# Designing a nanobody against a nucleotidyltransferase

Target nucleotidyltransferase: MTQLLDPPQPLEVEVDDAGQPRHVQGRPLAGPVRPVVRWIIEVDWWTSSPVSREYWRVLLRERLMCEIYRDRAGGAWYLERVYD

Starting nanobody, numbered sequentially like the target: QVQLVESGGGLVQPGGSLRLSCAASGFTGKLGIGNWYRQVPGQGLEWVTSILSSGGTDYADSVKGRFTVSRDNPKSTVSLQMNSLKPEDTGVYYCMAEELSGGYPAHWGQGTQVTVSS

Co-folded model of the target and the binder:
């Protein structure tokens, strides 16, 4: 089962030189992350409120699979989903 | 070849202190993120603390206020000061480090035993 966070929770993310996430800090979750898979979502591009997000599935603390994303317009990161 | 060597483990009484050291060698670039994990008997690996390339630090709730992680970039060393030790801190402590320019996978040391017992 997975838990979707609504609204997504803000994170601070440290990335390596290739832009891959390596550490996260947030109120419920913090620690090293191992990047697993990356994908891009772009929707509503024809509107005044387009969405462009870089998603990553990561393994937090070698234990907890999560999905995080970077809002590509502003550069902020968010935690959206946790797998249990 | 990147190598990490932990040292400083040992036997200590509850309330005591130990300082662990992780010496890194063979990195082609700068030492990136330094991490400490521990393996408690009968349990899996537990993240303890991280020190970021920026110098920022982060700690598991169970060690906040008692443990302090630090780095010495010229010496390529990450250290862990452990104060007010408790029996539940007993375990094998592993250093894990990443080269930010090197990407994945991370590099792990062989571990150093910490035993807190009266």
């Amino acid at each position: 089962m997975t838990q979707l966070l609504d609204p997504p929770q803000p994170l601070e993310v440290e990335v390596d030189d290739a832009g891959q996430p390596r550490h996260v800090q947030g109120r419920p979750l913090a620690g090293p992350v191992r990047p697993v898979v990356r994908w891009i979502i772009e929707v509503d591009w024809w509107t005044s409120s387009p969405v462009s997000r870089e998603y990553w599935r990561v393994l937090l603390r070698e234990r907890l699979m999560c999905e995080i994303y970077r809002d590509r317009a502003g550069g902020a990161w968010y935690l959206e989903r946790v797998y249990d | 070849q990147v190598q990490l060597v932990e040292s400083g483990g040992g036997l200590v009484q509850p309330g005591g202190s130990l300082r662990l050291s992780c010496a890194a060698s063979g990195f082609t670039g700068k030492l990136g993120i330094g991490n400490w994990y521990r393996q408690v008997p009968g349990q899996g690996l537990e993240w303890v603390t991280s020190i970021l390339s920026s110098g920022g630090t982060d700690y598991a709730d169970s060690v906040k206020g008692r443990f302090t992680v630090s780095r010495d970039n010229p010496k390529s060393t990450v250290s862990l000061q452990m104060n007010s030790l408790k029996p539940e801190d007993t375990g094998v402590y592993y250093c894990m480090a990443e080269e930010l320019s090197g990407g994945y996978p991370a590099h792990w040391g062989q571990g150093t035993q910490v035993t807190v017992s009266s």

All structures and binding effects here are computed estimates that only experiments could confirm.

## CDR2 and CDR3 around target R22 and H23

Q: Binder D58, in CDR2, hydrogen-bonds to target H23 and rests against Q25. Is D58L likely to strengthen binding?

A: No, it probably weakens it greatly, and no reliable complex emerges. Leucine cannot make that hydrogen bond, which may explain the loss. The starting design remains the incumbent, the best so far.

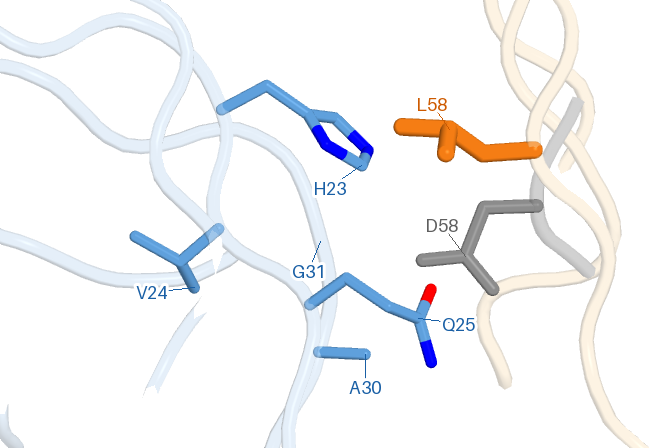
D58L beside target H23 and Q25, with the old side chain gray, the new one orange and target residues blue. The close-ups each come from a single predicted structure, whose polar contacts are dashed; the text follows the consensus of the predictions, so the two can differ.

Q: Binder S54 has no stable contact, D58 bonds to target H23, and S101 grazes D17. Where does S54H+D58S+S101N land relative to the incumbent?

A: Below it, by prediction. S58 keeps the H23 bond but loses Q25, while H54 and N101 only brush the target. Binder I33 and S53 also lose target E14, and L100 loses its bond to D17. No single substitution can be blamed.

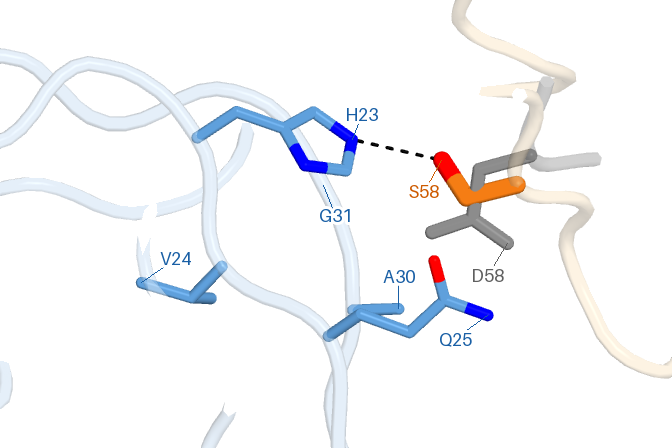
D58S near target H23 and Q25.

Q: Binder E98, in CDR3, lies against target R22. Would you expect E98D to destabilise the complex?

A: No, stability likely stays about the same. The shorter acid forms a salt bridge with R22, and binder G103 gains a backbone hydrogen bond to target D16. These contacts bring no clear predicted advantage, so the incumbent stays.

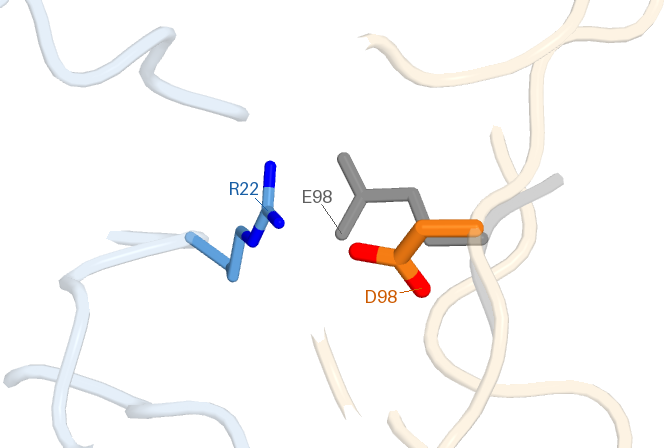
E98D beside target R22.

Q: Binder D58 meets target H23 and Q25, and S101 skims D17. What does D58Y+S101N do to the interaction?

A: It is predicted to loosen it severely, leaving no dependable binding arrangement. A bulky tyrosine may fit poorly in aspartate's place, though N101 could contribute.

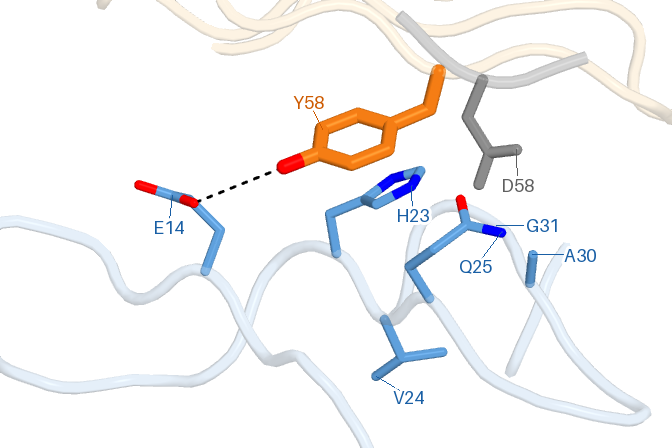
D58Y near target H23, Q25 and A30.

## The CDR loops along the target's strands

Q: Binder I33, in CDR1, sits against target E14 and R22. Is I33L likely to strengthen binding?

A: No, it probably weakens it greatly, and the nanobody cannot be placed with confidence. Leucine and isoleucine are equally large but branch differently, so side-chain shape seems to matter here.

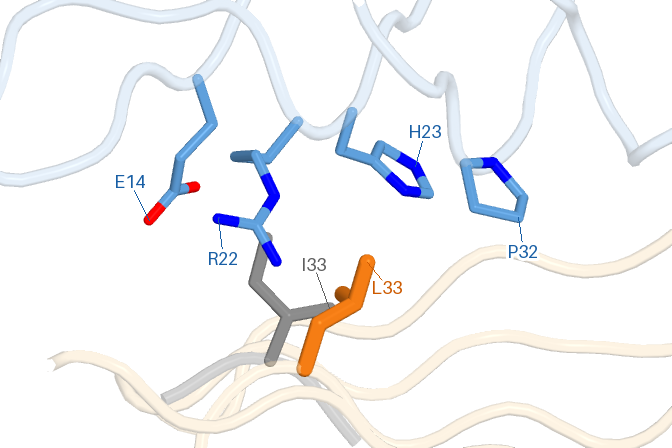
I33L near target E14, R22 and H23.

Q: Binder N35 leans on target P32, L52 leans on H23, and D58 bonds to H23. Where does N35L+L52N+D58Q land?

A: Far below the incumbent in prediction, without a trustworthy docking. Changing both L52 and D58 may undermine the hold on H23, but the substitutions' effects cannot be separated.

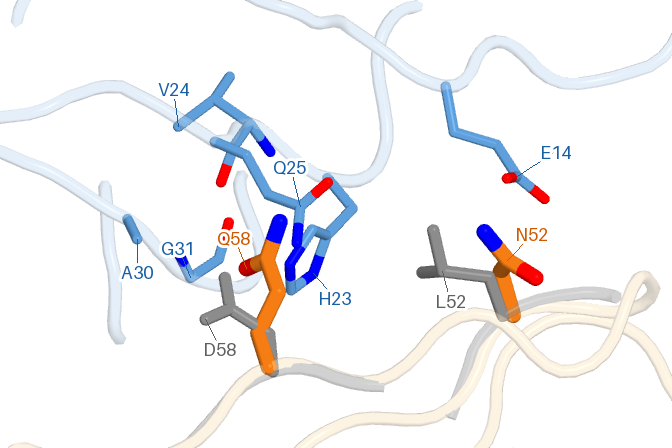
D58Q and L52N near target H23 and Q25, overlaid on the earlier design's pose.

Q: Binder S50, in CDR2, lightly touches target H23 and P32, while D58 meets H23 and Q25. Would you expect S50T+D58Y to destabilise the complex?

A: Yes, the complex is likely much less stable, and its geometry is uncertain. Both designs containing Y58 fare badly, which casts suspicion on tyrosine without clearing T50.

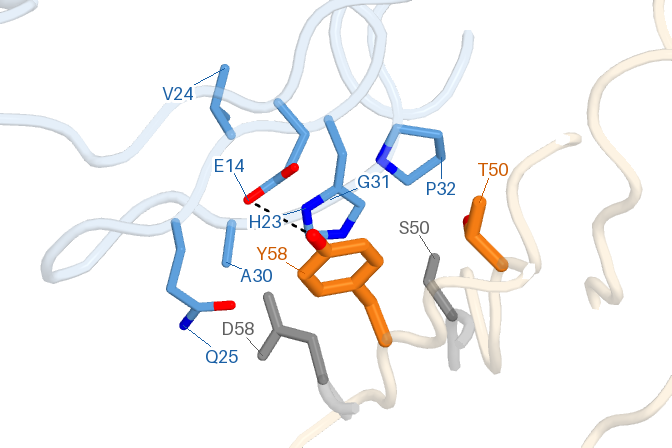
D58Y and S50T near target H23, Q25 and P32.

Q: Binder S53 hydrogen-bonds to target E14, E98 lies against R22, and Y104 both bonds to and rests on R34. What does S53L+E98T+Y104R do to the interaction?

A: It loosens it sharply in the model, which finds no convincing complex. Losing a hydroxyl and an acid while adding positive charge near target arginines could all contribute.

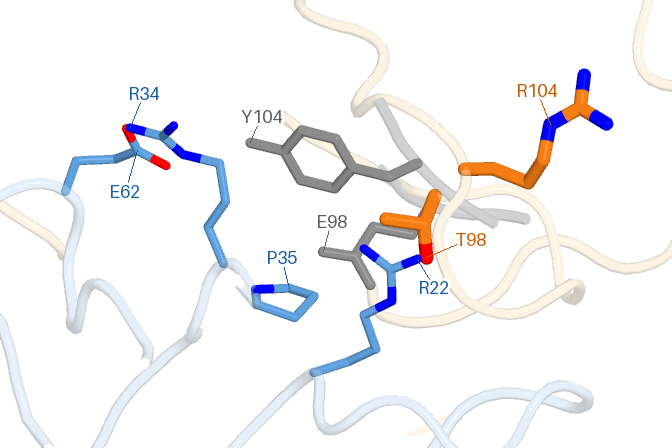
Y104R and E98T near target R22 and R34, overlaid on the earlier design's pose.

## CDR3 and CDR2 from target E12 to Q25

Q: Binder L100 rests on target D16 and makes a backbone-to-backbone hydrogen bond with D17, while G103 grazes D16 and R22. Is L100A+G103Y likely to strengthen binding?

A: No, it is probably neutral, and the incumbent stays. A100 keeps the backbone bond, which evidently does not need leucine, and Y103 finds no lasting partner. Binder G102 gains backbone bonds to target Q20 and R22, perhaps offsetting the lost D16 contact and the broken bond from binder S53 to E14.

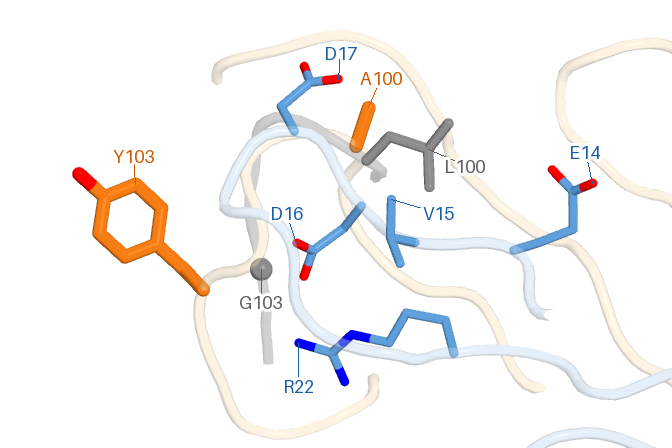
L100A and G103Y near target D16, D17 and R22.

Q: Binder G56 in CDR2 and A106 in CDR3 make no consistent contact, and E98 lies against target R22. Where does G56K+E98D+A106D land?

A: Above the incumbent in predicted binding, and all three substitutions carry forward. K56 forms a salt bridge with target E12 and a hydrogen bond to Q25. D98 and D106 both pair with R22, although D106 also approaches the like-charged E62. Since E98D alone is neutral, the gain probably needs one or both of the added charges.

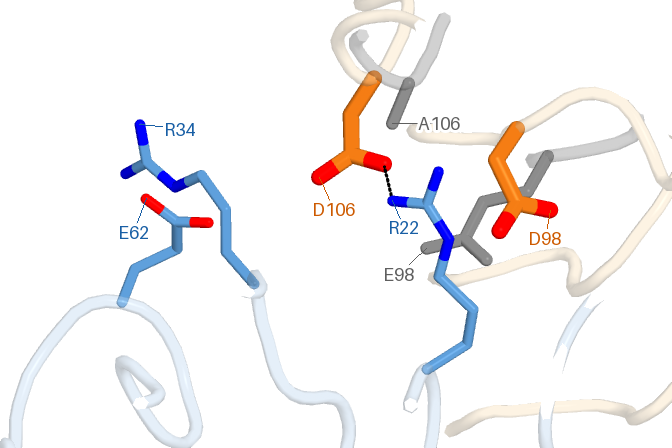
E98D and A106D near target R22, R34 and E62.

Q: Binder S50 skims target H23 and P32, and L52 now rests against E14 and H23. Would you expect S50Q+L52F to destabilise the complex?

A: Yes, likely by a wide margin, with no reliable placement. Both side chains grow, which may crowd the space around H23.

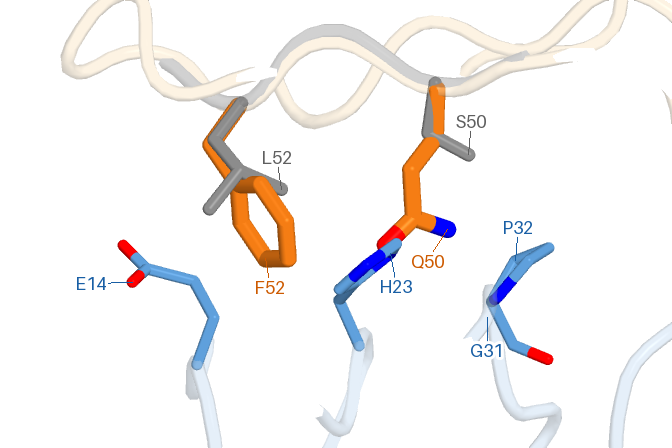
S50Q and L52F near target E14, H23 and P32, overlaid on the earlier design's pose.

Q: Binder G102 and G103 brush target D16 and Q20, and G103 also reaches R22. What does G102S+G103S do to the interaction?

A: Nothing notable; the predicted interaction holds, and the incumbent stays. S102 has no regular contact, and S103 only grazes D16, A18 and Q20. This stretch of CDR3 apparently tolerates side chains without profiting from them.

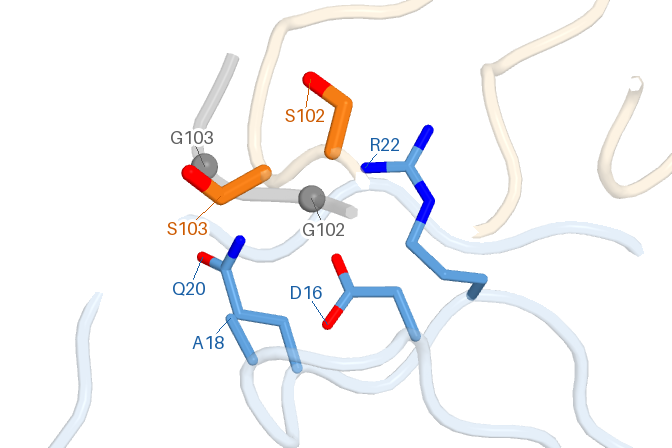
G102S and G103S near target D16, A18 and Q20.

Q: Binder S101 lightly touches target D17 and A18. Is S101H likely to strengthen binding?

A: Yes, likely, and this design becomes the incumbent. H101 hydrogen-bonds to D17 and lies against it, although binder I33 loses its close contact with target E14. Histidine reaches farther than serine and can donate a hydrogen bond to an acid, which plausibly explains the gain.

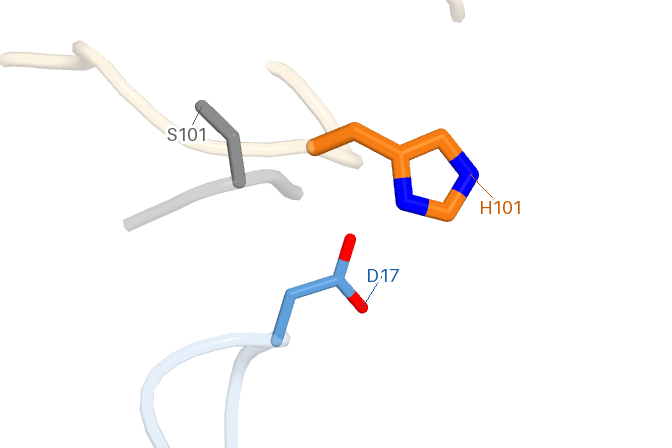
S101H beside target D17.

## CDR1 and the surface from target R22 to P35

Q: In CDR1, binder L31 has no stable contact, and I33 now only grazes target E14, R22 and H23. Where does L31I+I33N land?

A: Above the incumbent in prediction, so both substitutions are kept. I31 still has no regular partner, N33 only brushes R22 and H23, and binder Y104 gains contact with target P35. The substituted residues' own contacts do not explain the gain, so the effect may be indirect.

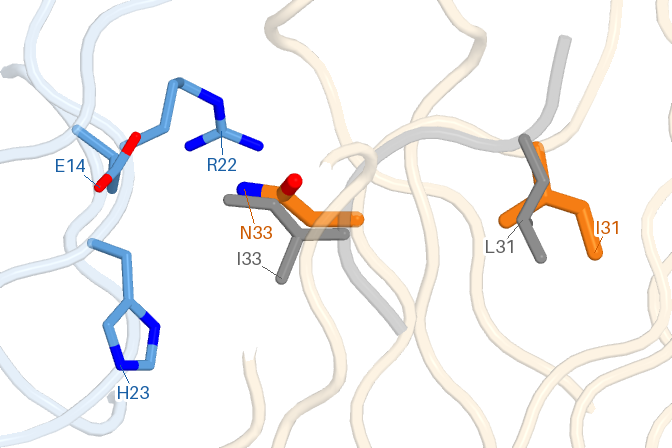
I33N and L31I, with target E14, R22 and H23.

Q: Binder N33 skims target R22 and H23, D58 meets H23 and Q25, and Y104 rests against R22, R34 and P35. Would you expect N33S+D58L+Y104H to destabilise the complex?

A: Yes, it is likely destabilised greatly. L58 lies against H23 and Q25 without the hydrogen bond, H104 loses steady contact, and S33 just grazes H23. Binder N35 gains a bond to H23, but D106 nears target E62. The lost D58 bond and tyrosine contacts are plausible causes.

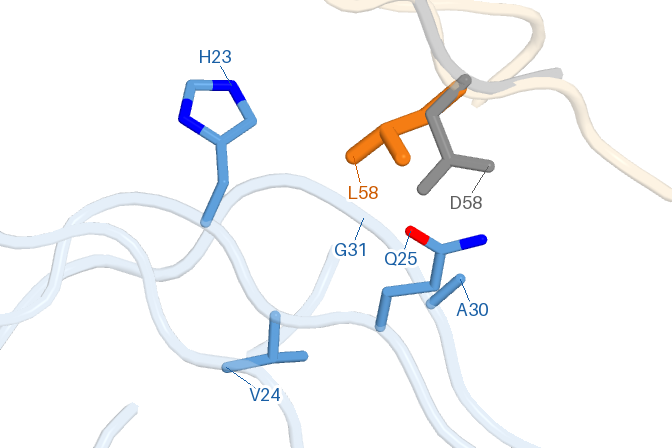
D58L near target H23 and Q25.

Q: Binder N35 leans on target P32, and Y104 on R22, R34 and P35. What does N35Y+Y104N do to the interaction?

A: It loosens the predicted interaction. Y35 keeps P32, but binder Y37 loses it, and N104 merely brushes Q20 and R22. Binder S50 gains a bond to H23, while D106 approaches E62. Asparagine probably cannot replace tyrosine's broad ring, though Y35 may share the blame.

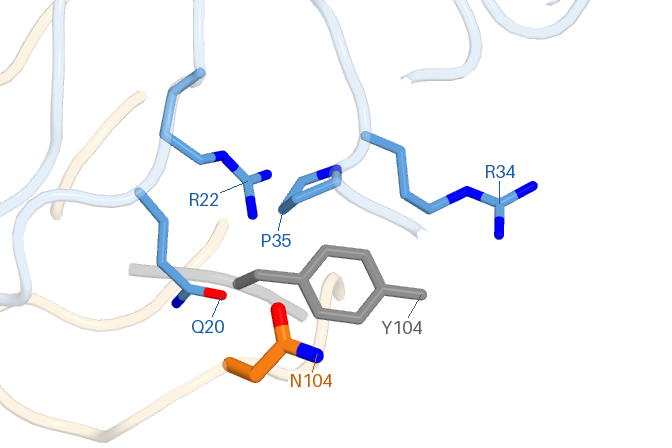
Y104N near target Q20, R22, R34 and P35.

Q: Binder N33 grazes target R22 and H23, and D106 forms a salt bridge with R22. Is N33S+D106T likely to strengthen binding?

A: No, it probably weakens it greatly. S33 has no lasting contact, and T106 only skims R22. Binder Y37 loses P32, though D58 gains a bond to Q25. The missing salt bridge is a likely cause, but S33 appears in both this and another much poorer design.

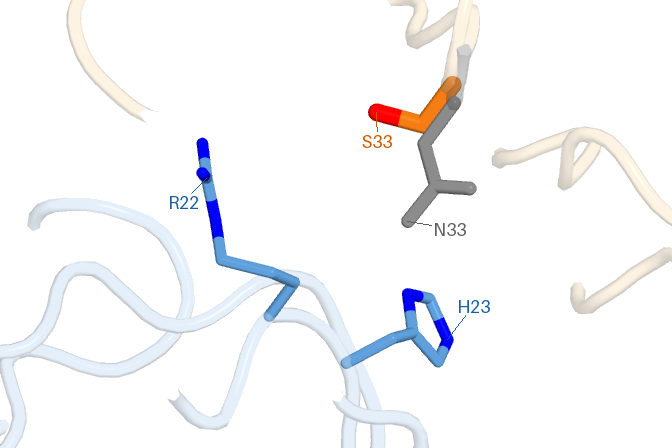
N33S near target R22 and H23.

Q: Binder S50 lightly touches target H23 and P32, and Y104 lies against R22, R34 and P35. Where does S50I+Y104I land?

A: Far below the incumbent in prediction, with no credible docking. Isoleucine may crowd position 50, and at 104 it lacks a flat ring to lay against arginine and proline.

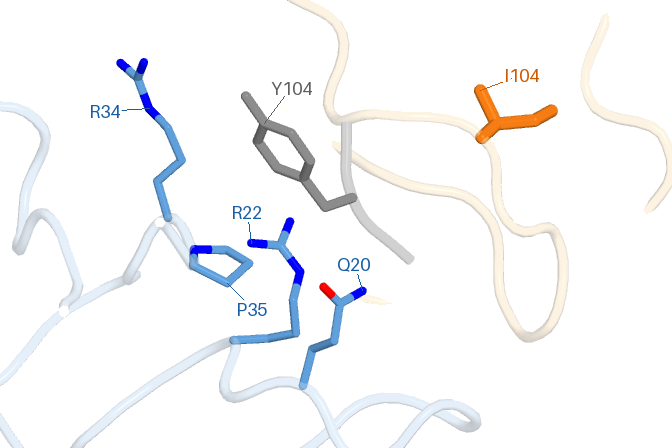
Y104I near target R22, R34 and P35, overlaid on the earlier design's pose.

## The whole interface

The best design carries L31I+I33N+G56K+E98D+S101H+A106D. Its interface is confidently modelled, and its predicted binding is far better than the start's.

Final sequence: QVQLVESGGGLVQPGGSLRLSCAASGFTGKIGNGNWYRQVPGQGLEWVTSILSSGKTDYADSVKGRFTVSRDNPKSTVSLQMNSLKPEDTGVYYCMADELHGGYPDHWGQGTQVTVSS

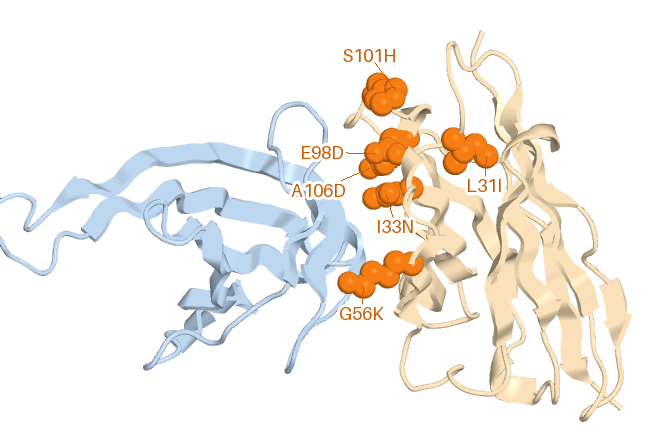
The final complex, with the target pale blue, the binder pale orange and the changed side chains as orange spheres.

The predictions favor acids at binder 98 and 106 around target R22, histidine at 101 against D17, and lysine at 56, which pairs with E14 in the final model. They favor keeping D58 hydrogen-bonded to target H23, L52 against E14 and H23, and Y104 across R22, R34 and P35. Position 33 seems shape-sensitive, and does best as asparagine alongside I31.

Binder N35 rests on target P32. The framework, never varied here, supplies the rest: Y37 and W47 lie against P32 and R61, L45 makes a backbone hydrogen bond to R63, and W108 meets E62.

The predictions argue against leucine at 33 or 58. From combined substitutions, they also discourage enlarging S50, otherwise replacing D58, losing Y104, putting serine at 33 or removing the charge at 106. Positions 100, 102 and 103 appear more forgiving.